# Fitting a helical minibinder to a toxin deaminase

The starting design is a 91-residue helical minibinder that lays its second and third helices against a nucleic acid/nucleotide deaminase from a polymorphic toxin system of Pseudonocardiaceae. All structures here are predictions, and every effect on binding is computed from them rather than measured.

Target sequence: MLRGRRNAPMTGHIEVDGRDYGTLSATHQDTWTTEVAQRIRALGMPADALNVKNHVEMKAVVATVRSGARNARVIINHAPCGSEPRAPIGCEQYLPVFIPKGCSVTVLGTDAQGNLFQQTYLGRAPA

Starting design: MSKKEKRKKAAKALKKKLKRLRKQGLSKEDILFEIMNDEKLAPLEDIFYYYSRYYKNKDFGREPSEEILSEFKAAKEFVKENDLDIDVLFN

Computed backbone of the complex, before any changes:
Amino acid sequence: MLRGRRNAPMTGHIEVDGRDYGTLSATHQDTWTTEVAQRIRALGMPADALNVKNHVEMKAVVATVRSGARNARVIINHAPCGSEPRAPIGCEQYLPVFIPKGCSVTVLGTDAQGNLFQQTYLGRAPA
Amino acid sequence: MSKKEKRKKAAKALKKKLKRLRKQGLSKEDILFEIMNDEKLAPLEDIFYYYSRYYKNKDFGREPSEEILSEFKAAKEFVKENDLDIDVLFN
């Protein structure tokens, strides 16, 4: 499902190296979206990755890079896209190749069954 | 402007943009980056999404969901109705 189409606004809370960056929209295009798209292209990722350019997980990576930090935490109401059975390819697959080497993003959320989800994605991308 | 009118306007803009980009000799991937990141084409985001999901899920060995199959069929109908030549870009 394309995020935002069911009138369920998707937002997430971001901390970067322990600093609170507040709540960001997962569906609204903003300046973070522009930087995500620029990084996707700079890394040579497939254009399919543009489908997740508004997602909080991806915005957290850019916030981490911009601040010179190494670790981000993302708190959302769902599992990362691409992580659930039969889910479209998404952040689950793209985060490892989007996050710079030496950096990490920890996603905290709740899956479709109401179970807690927590996973740390380690980066493999060039800086 | 209604959602239907915005989509028709965006379809016309997409058709013109594809003609221009293909004349410039851009690769399929570069054309995809140009159209999927264009704010004027935002009303067609669902078209690009379901085309991308359909073909990329097959490329990654994932079986498309019933939702993806149904929405891809609807997207193909829209593409045909508006004479948009985009299938080759995603396949």

On binder helix 2, Phe33 and Met36 cover target Ala47 and Leu50, while Asp30 and Glu34 pair with target Arg41. Helix 3 crosses target Asp48 and Asn51 and reaches the target loop bearing Pro88 and Ile89. Below, residues belong to the binder unless marked as the target's.

## Helix 2 and the contacts around target Ile89

The first mutant is Phe33→Ile + Glu39→Asp + Arg62→Gly. Phe33 nestles among target Ile40, Arg41, Pro46, Ala47 and Leu50, Glu39 grazes target Gln29, and Arg62 hydrogen-bonds to the backbone of target Ala87. Computed binding falls far below that of the starting design, and the binder cannot be reliably placed. Isoleucine may cover the nonpolar patch less fully than a ring, though the other mutations could contribute.

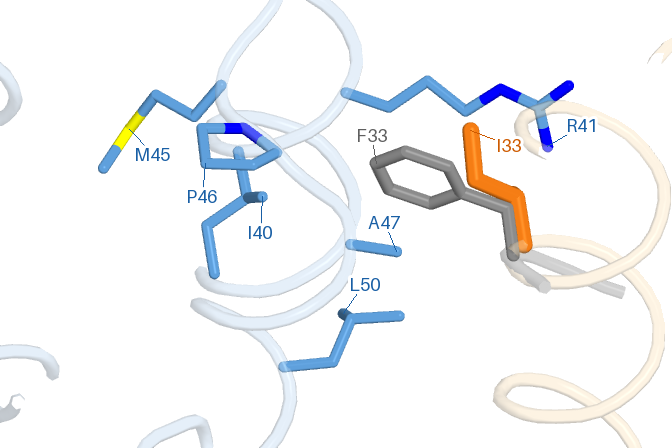
Phe33→Ile is overlaid on the earlier pose near target Ile40, Ala47 and Leu50, with the old side chain gray, the new one orange and target residues blue. Only one of the repeated predictions is pictured each time, with dashes for its possible hydrogen bonds; the text goes by what most predictions agree on, which may be fewer bonds.

Phe60→Ile + Arg62→Asp + Ser65→Pro replaces two residues resting on target Ile89 and a serine with no lasting contact. Predicted binding is about unchanged, and the starting design is kept. None of the new residues holds the target, and Arg53 loses its hydrogen bond to target Ile89, suggesting that these loop contacts are dispensable here.

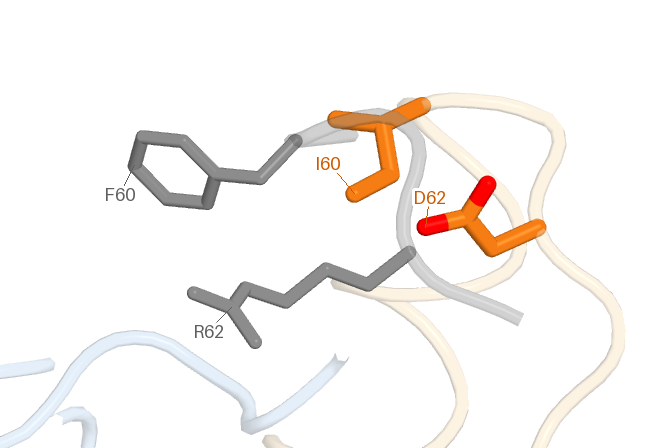
Arg62→Asp and Phe60→Ile are shown with the old binder laid onto the new pose.

In Glu34→His + Ser65→Gly + Glu67→Gln, the original Glu34 forms a salt bridge with target Arg41 and Glu67 touches target Met1. The modelled interaction gets weaker, with no dependable arrangement. One possible reason is that histidine, usually neutral, is a poor partner for arginine.

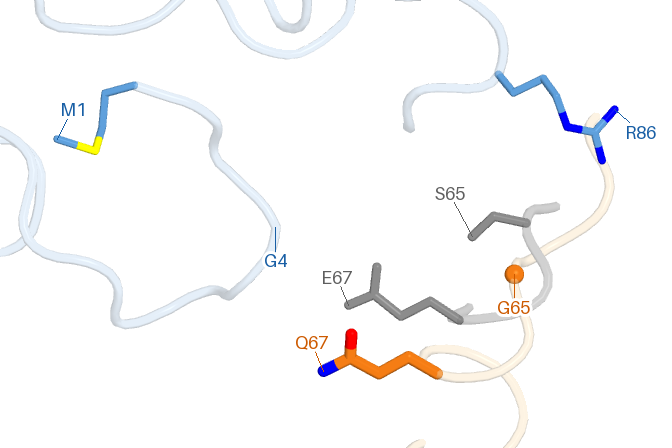
Glu67→Gln and Ser65→Gly appear with target Met1, Gly4 and Arg86.

Phe33→Lys + Lys56→Leu + Asn57→Gln alters the ring on the nonpolar patch, a lysine against target Asp48 and an asparagine skimming the target loop. This mutant is predicted to bind more weakly, and its placement is uncertain. It probably suffers from putting charge on a nonpolar surface while removing a positive charge beside an acid.

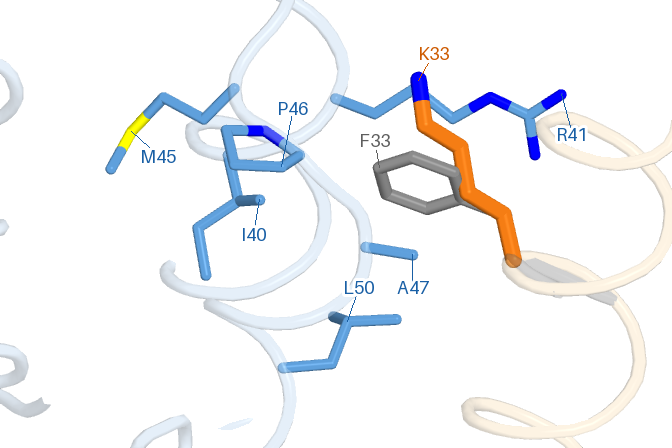
Phe33→Lys is overlaid on the earlier pose near target Ile40, Arg41 and Leu50.

Arg53→Leu + Phe60→Val + Arg62→Ala changes three neighbours of target Ile89, of which Arg53 also pairs with target Asp48. Computed binding goes down sharply, leaving no trustworthy model. Since positions 60 and 62 tolerated other replacements, suspicion falls on Leu53.

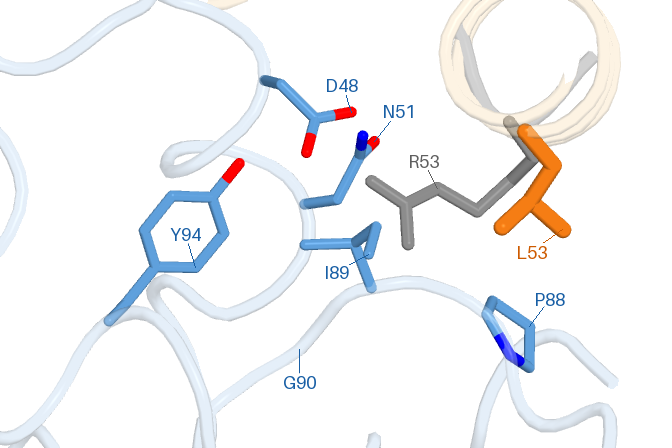
Arg53→Leu is overlaid on the earlier pose near target Asp48, Pro88 and Ile89.

Next comes Asp30→Glu + Phe60→Gly + Ile68→Arg. Asp30 pairs with target Arg41, Phe60 leans on target Ile89, and Ile68 brushes target Pro88. The modelled interaction gets much weaker. No reliable contacts are available to explain this, but glycine may loosen helix 3.

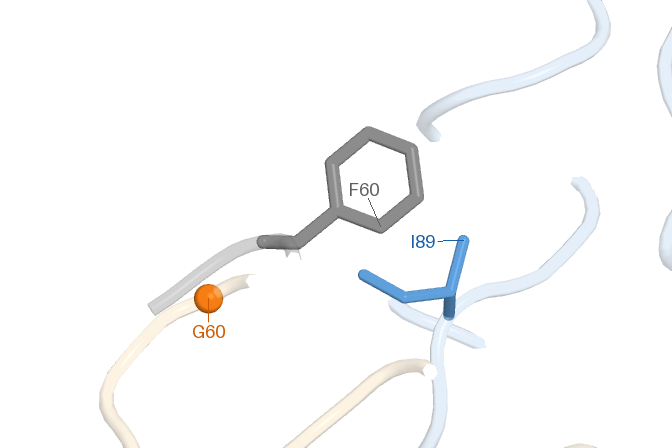
Phe60→Gly is overlaid on the earlier pose beside target Ile89.

Arg53→Leu + Phe60→Asn + Glu63→Lys again alters residues touching target Ile89, along with a glutamate just within reach of target Arg86. Predicted binding is far weaker, and the binder finds no clear seat. Leu53 is again a suspect, although Lys63 might also repel the target arginine.

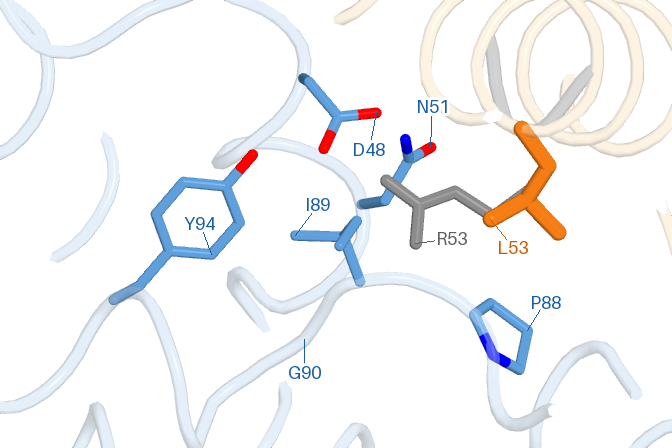
Arg53→Leu is overlaid on the earlier pose among target Asn51, Pro88 and Ile89.

## Around target Lys53 and Gln29

In Asn37→Asp + Ala42→Ile + Lys56→Arg, the original Asn37 lightly touches target Ala37, Leu50 and Lys53, Ala42 has no steady partner, and Lys56 lies against target Asp48. Computed binding goes up, making this the best design so far. Asp37 forms a salt bridge with target Lys53, Ile42 reaches target Gln29, and Arg56 stays against target Asp48, although Phe33 slips off target Pro46. The new charge pair and added packing plausibly share the credit.

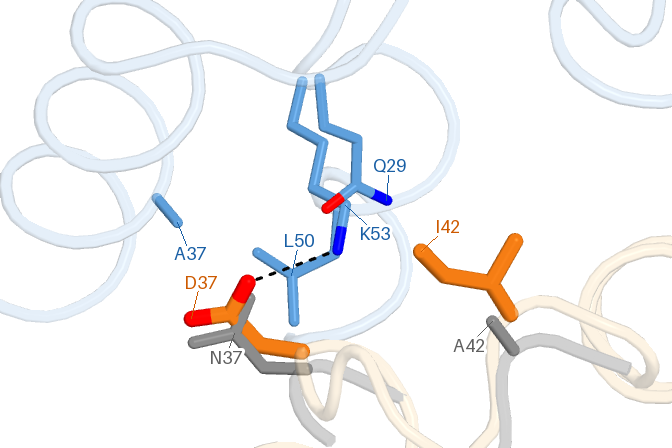
Asn37→Asp and Ala42→Ile appear with target Gln29, Ala37, Leu50 and Lys53.

That design then receives Ile42→Asn + Glu45→Asn + Ser52→Gln. Ile42 and Glu45 both meet target Gln29, Glu45 also pairs with target Lys53, and Ser52 hydrogen-bonds to target Asp48 and Asn51. The mutant is predicted to bind much more weakly, in no settled orientation. Glutamine may be too long for position 52, and Asn42 gives up nonpolar surface.

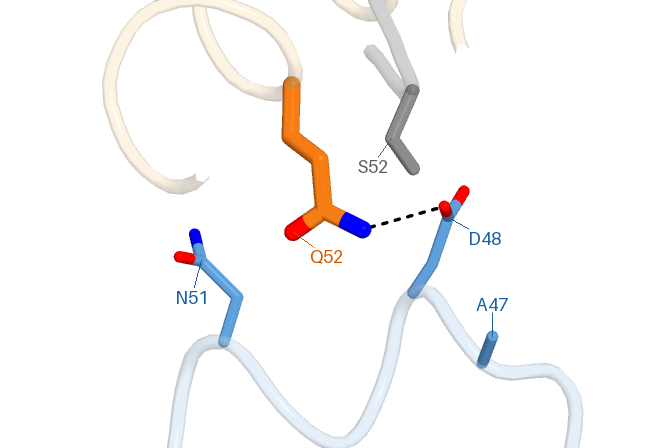
Ser52→Gln appears with target Ala47, Asp48 and Asn51.

Asp46→Leu + Ser65→Trp + Glu71→Asp replaces an aspartate currently without a partner, a serine grazing target Arg86 and a glutamate paired with target Arg5. Computed binding drops steeply, and the complex is poorly defined. Removing one acid and shortening another may weaken attraction to the target's arginine-rich N-terminus, or tryptophan may crowd the loop.

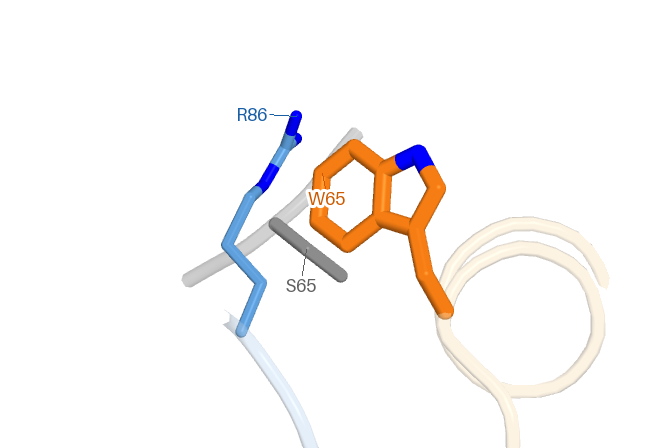
Ser65→Trp is overlaid on the earlier pose beside target Arg86.

Ile42→Val + Glu45→Ile + Glu71→Ala changes partners of target Gln29, Lys53 and Arg5. The modelled interaction becomes far weaker, without a credible placement. Exchanging two salt-bridging acids for nonpolar residues is a plausible cause, though the smaller Val42 cannot be excluded.

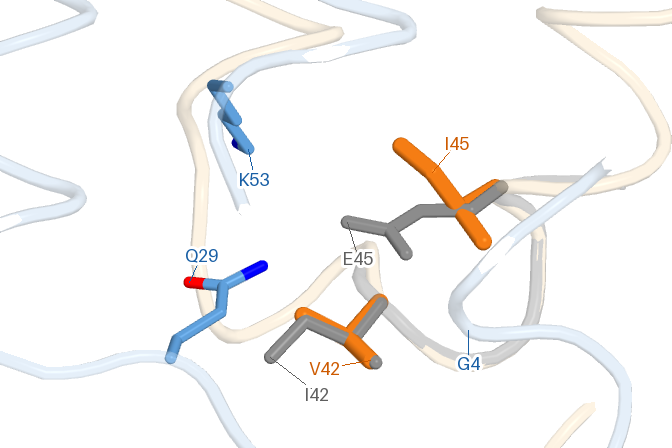
Glu45→Ile and Ile42→Val are overlaid on the earlier pose near target Gln29 and Lys53.

## Helix 3 and its flanks, from target Ala47 to Pro88

Arg7→Glu + Arg20→Lys + Ser52→Thr changes two helix 1 arginines with no lasting target contact and the serine bonded to target Asp48 and Asn51. The mutant is predicted to bind more tightly, and all three mutations carry forward. Thr52 keeps the hydrogen bond to target Asn51 and rests against target Asp48. Phe33 regains target Pro46 and Asn57 meets target Ile89, while Ile42 leaves target Gln29 and Glu45 loses its salt bridge. Threonine's extra methyl group may improve the fit, but helix 1 could contribute through its altered charge.

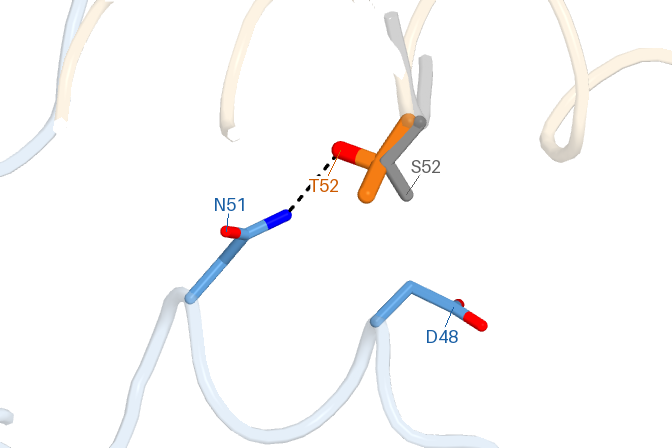
Ser52→Thr appears with target Asp48 and Asn51.

In Asp30→Tyr + Tyr49→His + Arg53→Tyr, the outgoing Asp30 pairs with target Arg41, Tyr49 touches target Leu2 and Asn51, and Arg53 contacts target Pro88 and the Ile89 backbone. Computed binding goes down greatly, and the geometry is unresolved. A rigid ring may fit poorly at 53, and the lost acid and smaller ring at 49 may add to the cost.

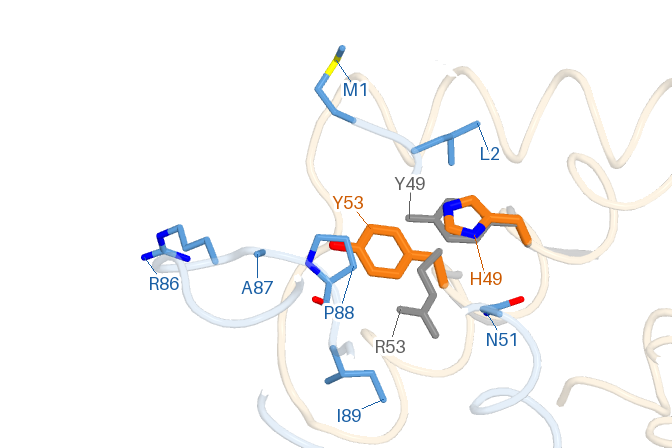
Arg53→Tyr and Tyr49→His are overlaid on the earlier pose near target Leu2, Asn51 and Pro88.

Glu45→Asn + Arg53→Ala + Glu67→Asn replaces that same arginine at target Pro88 and two glutamates now lacking steady partners. The modelled interaction gets much stronger, and this becomes the best design so far. Ala53 still touches target Pro88, now joined by Tyr49. Ile42 recovers target Gln29 and Arg62 gains target Arg86, while Leu32 draws back from target Ala47.

A small residue at 53 may let helix 3 settle against the target loop, which would fit the poor showing of leucine and tyrosine there, although no mutant isolates this effect. Asn45 also appeared in a mutant with much weaker predicted binding, a reminder that a group's outcome need not describe each member.

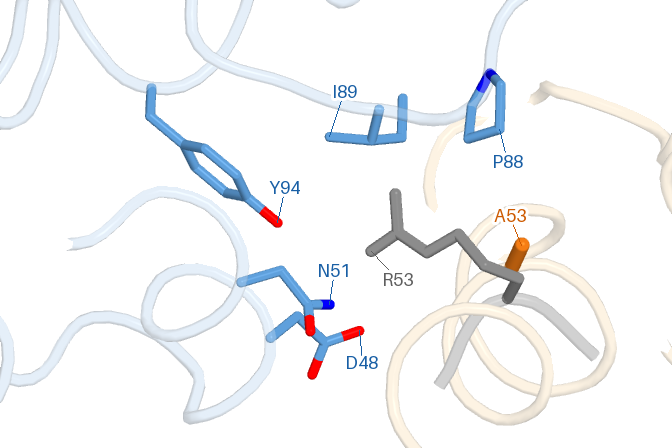
Arg53→Ala appears with target Asp48, Asn51, Pro88 and Ile89.

Leu32→Glu + Thr52→Ala + Ile68→Leu alters a leucine skimming target Ala47, the threonine bonded to target Asn51 and an isoleucine against target Pro88. Predicted binding weakens greatly. Glu32 brings negative charge close to target Asp48, Ala52 lacks the hydroxyl for the hydrogen bond, and Leu68 scarcely reaches the proline. Glu29 also loses its bond to the backbone of target Ala47. Together these changes probably outweigh a new bond from Asn57 to target Ala87.

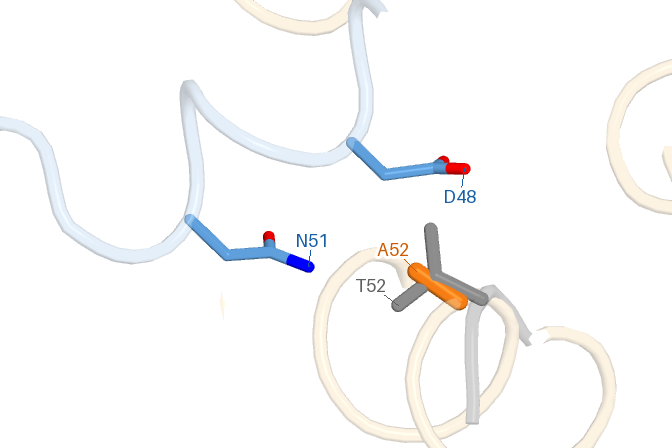
Thr52→Ala appears with target Asp48 and Asn51.

In Thr52→Glu + Ala53→Arg + Arg56→Glu, the original Thr52 and Arg56 both contact target Asp48, the latter through a salt bridge, and Ala53 touches target Pro88. Computed binding plunges, and no convincing complex emerges. The two new acids probably repel target Asp48, while arginine restores bulk at 53.

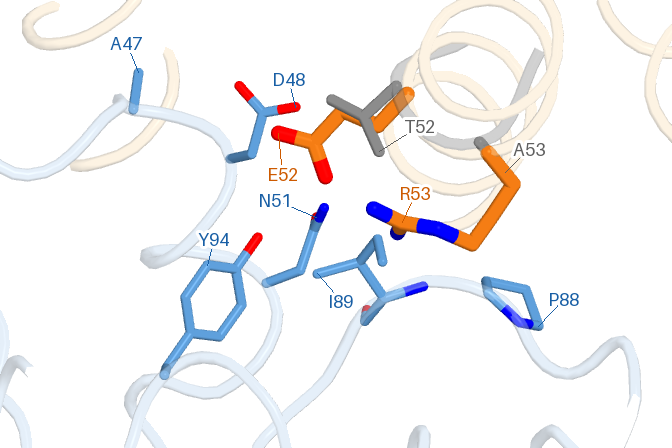
Thr52→Glu and Ala53→Arg are overlaid on the earlier pose near target Asp48, Asn51 and Pro88.

Phe33→Ile + Tyr50→Trp + Arg62→Lys replaces the ring on the nonpolar patch, a tyrosine without a steady partner and an arginine bonded to the backbone of target Gly82 and Ala87. The mutant is predicted to bind far more weakly. Trp50 reaches target Pro88 and Lys62 adds backbone bonds to target Glu84 and Pro85, but Ile33 loses target Ile40, Pro46 and Leu50. Gains at the loop apparently cannot repay that lost packing, consistent with the decline of every mutant lacking Phe33.

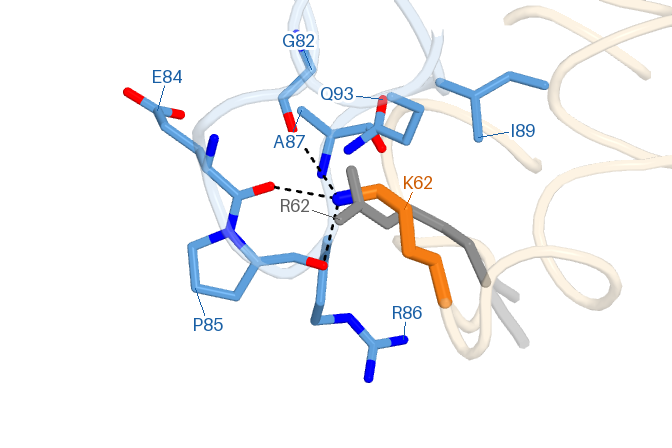
Arg62→Lys appears with target Gly82, Glu84, Pro85 and Ala87.

## The whole interface

The best design overall combines Asn37→Asp + Ala42→Ile + Lys56→Arg, then Arg7→Glu + Arg20→Lys + Ser52→Thr, and then Glu45→Asn + Arg53→Ala + Glu67→Asn. Its interface is modelled with confidence, and it is predicted to bind much more tightly than the starting design.

Final design: MSKKEKEKKAAKALKKKLKKLRKQGLSKEDILFEIMDDEKLIPLNDIFYYYTAYYRNKDFGREPSENILSEFKAAKEFVKENDLDIDVLFN

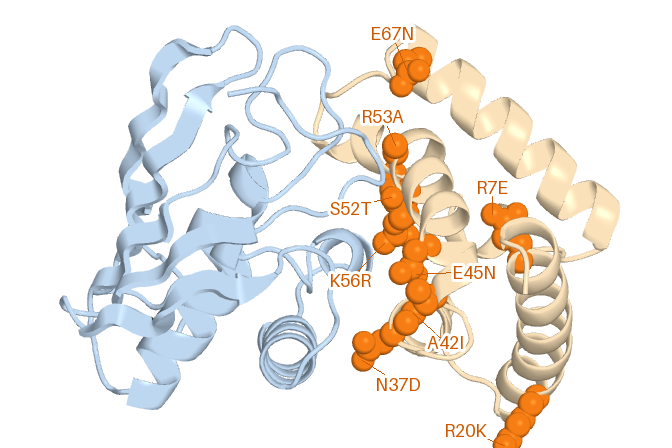
The final complex shows the target in pale blue and the binder in pale orange, with side chains that differ from the start as orange spheres.

Against this target, the predictions favor an aromatic ring at binder position 33, supported by Met36, over the patch around target Ala47 and Leu50. Acids at 34 and 37 flank this anchor and pair with target Arg41 and Lys53. Along helix 3, the favored set is isoleucine at 42 against target Gln29, a compact hydroxyl-bearing threonine at 52 for target Asn51, tyrosine at 49 and a small residue at 53 against target Pro88, and a positive charge at 56 for target Asp48. Asn57, Phe60, Arg62 and Ile68 line the target loop, though 60 and 62 tolerated one pair of replacements.

The predictions disfavor giving up the ring at 33, placing long side chains at 52 or bulky ones at 53, and adding acids near target Asp48. Because the mutations came in groups, each of these preferences remains an inference.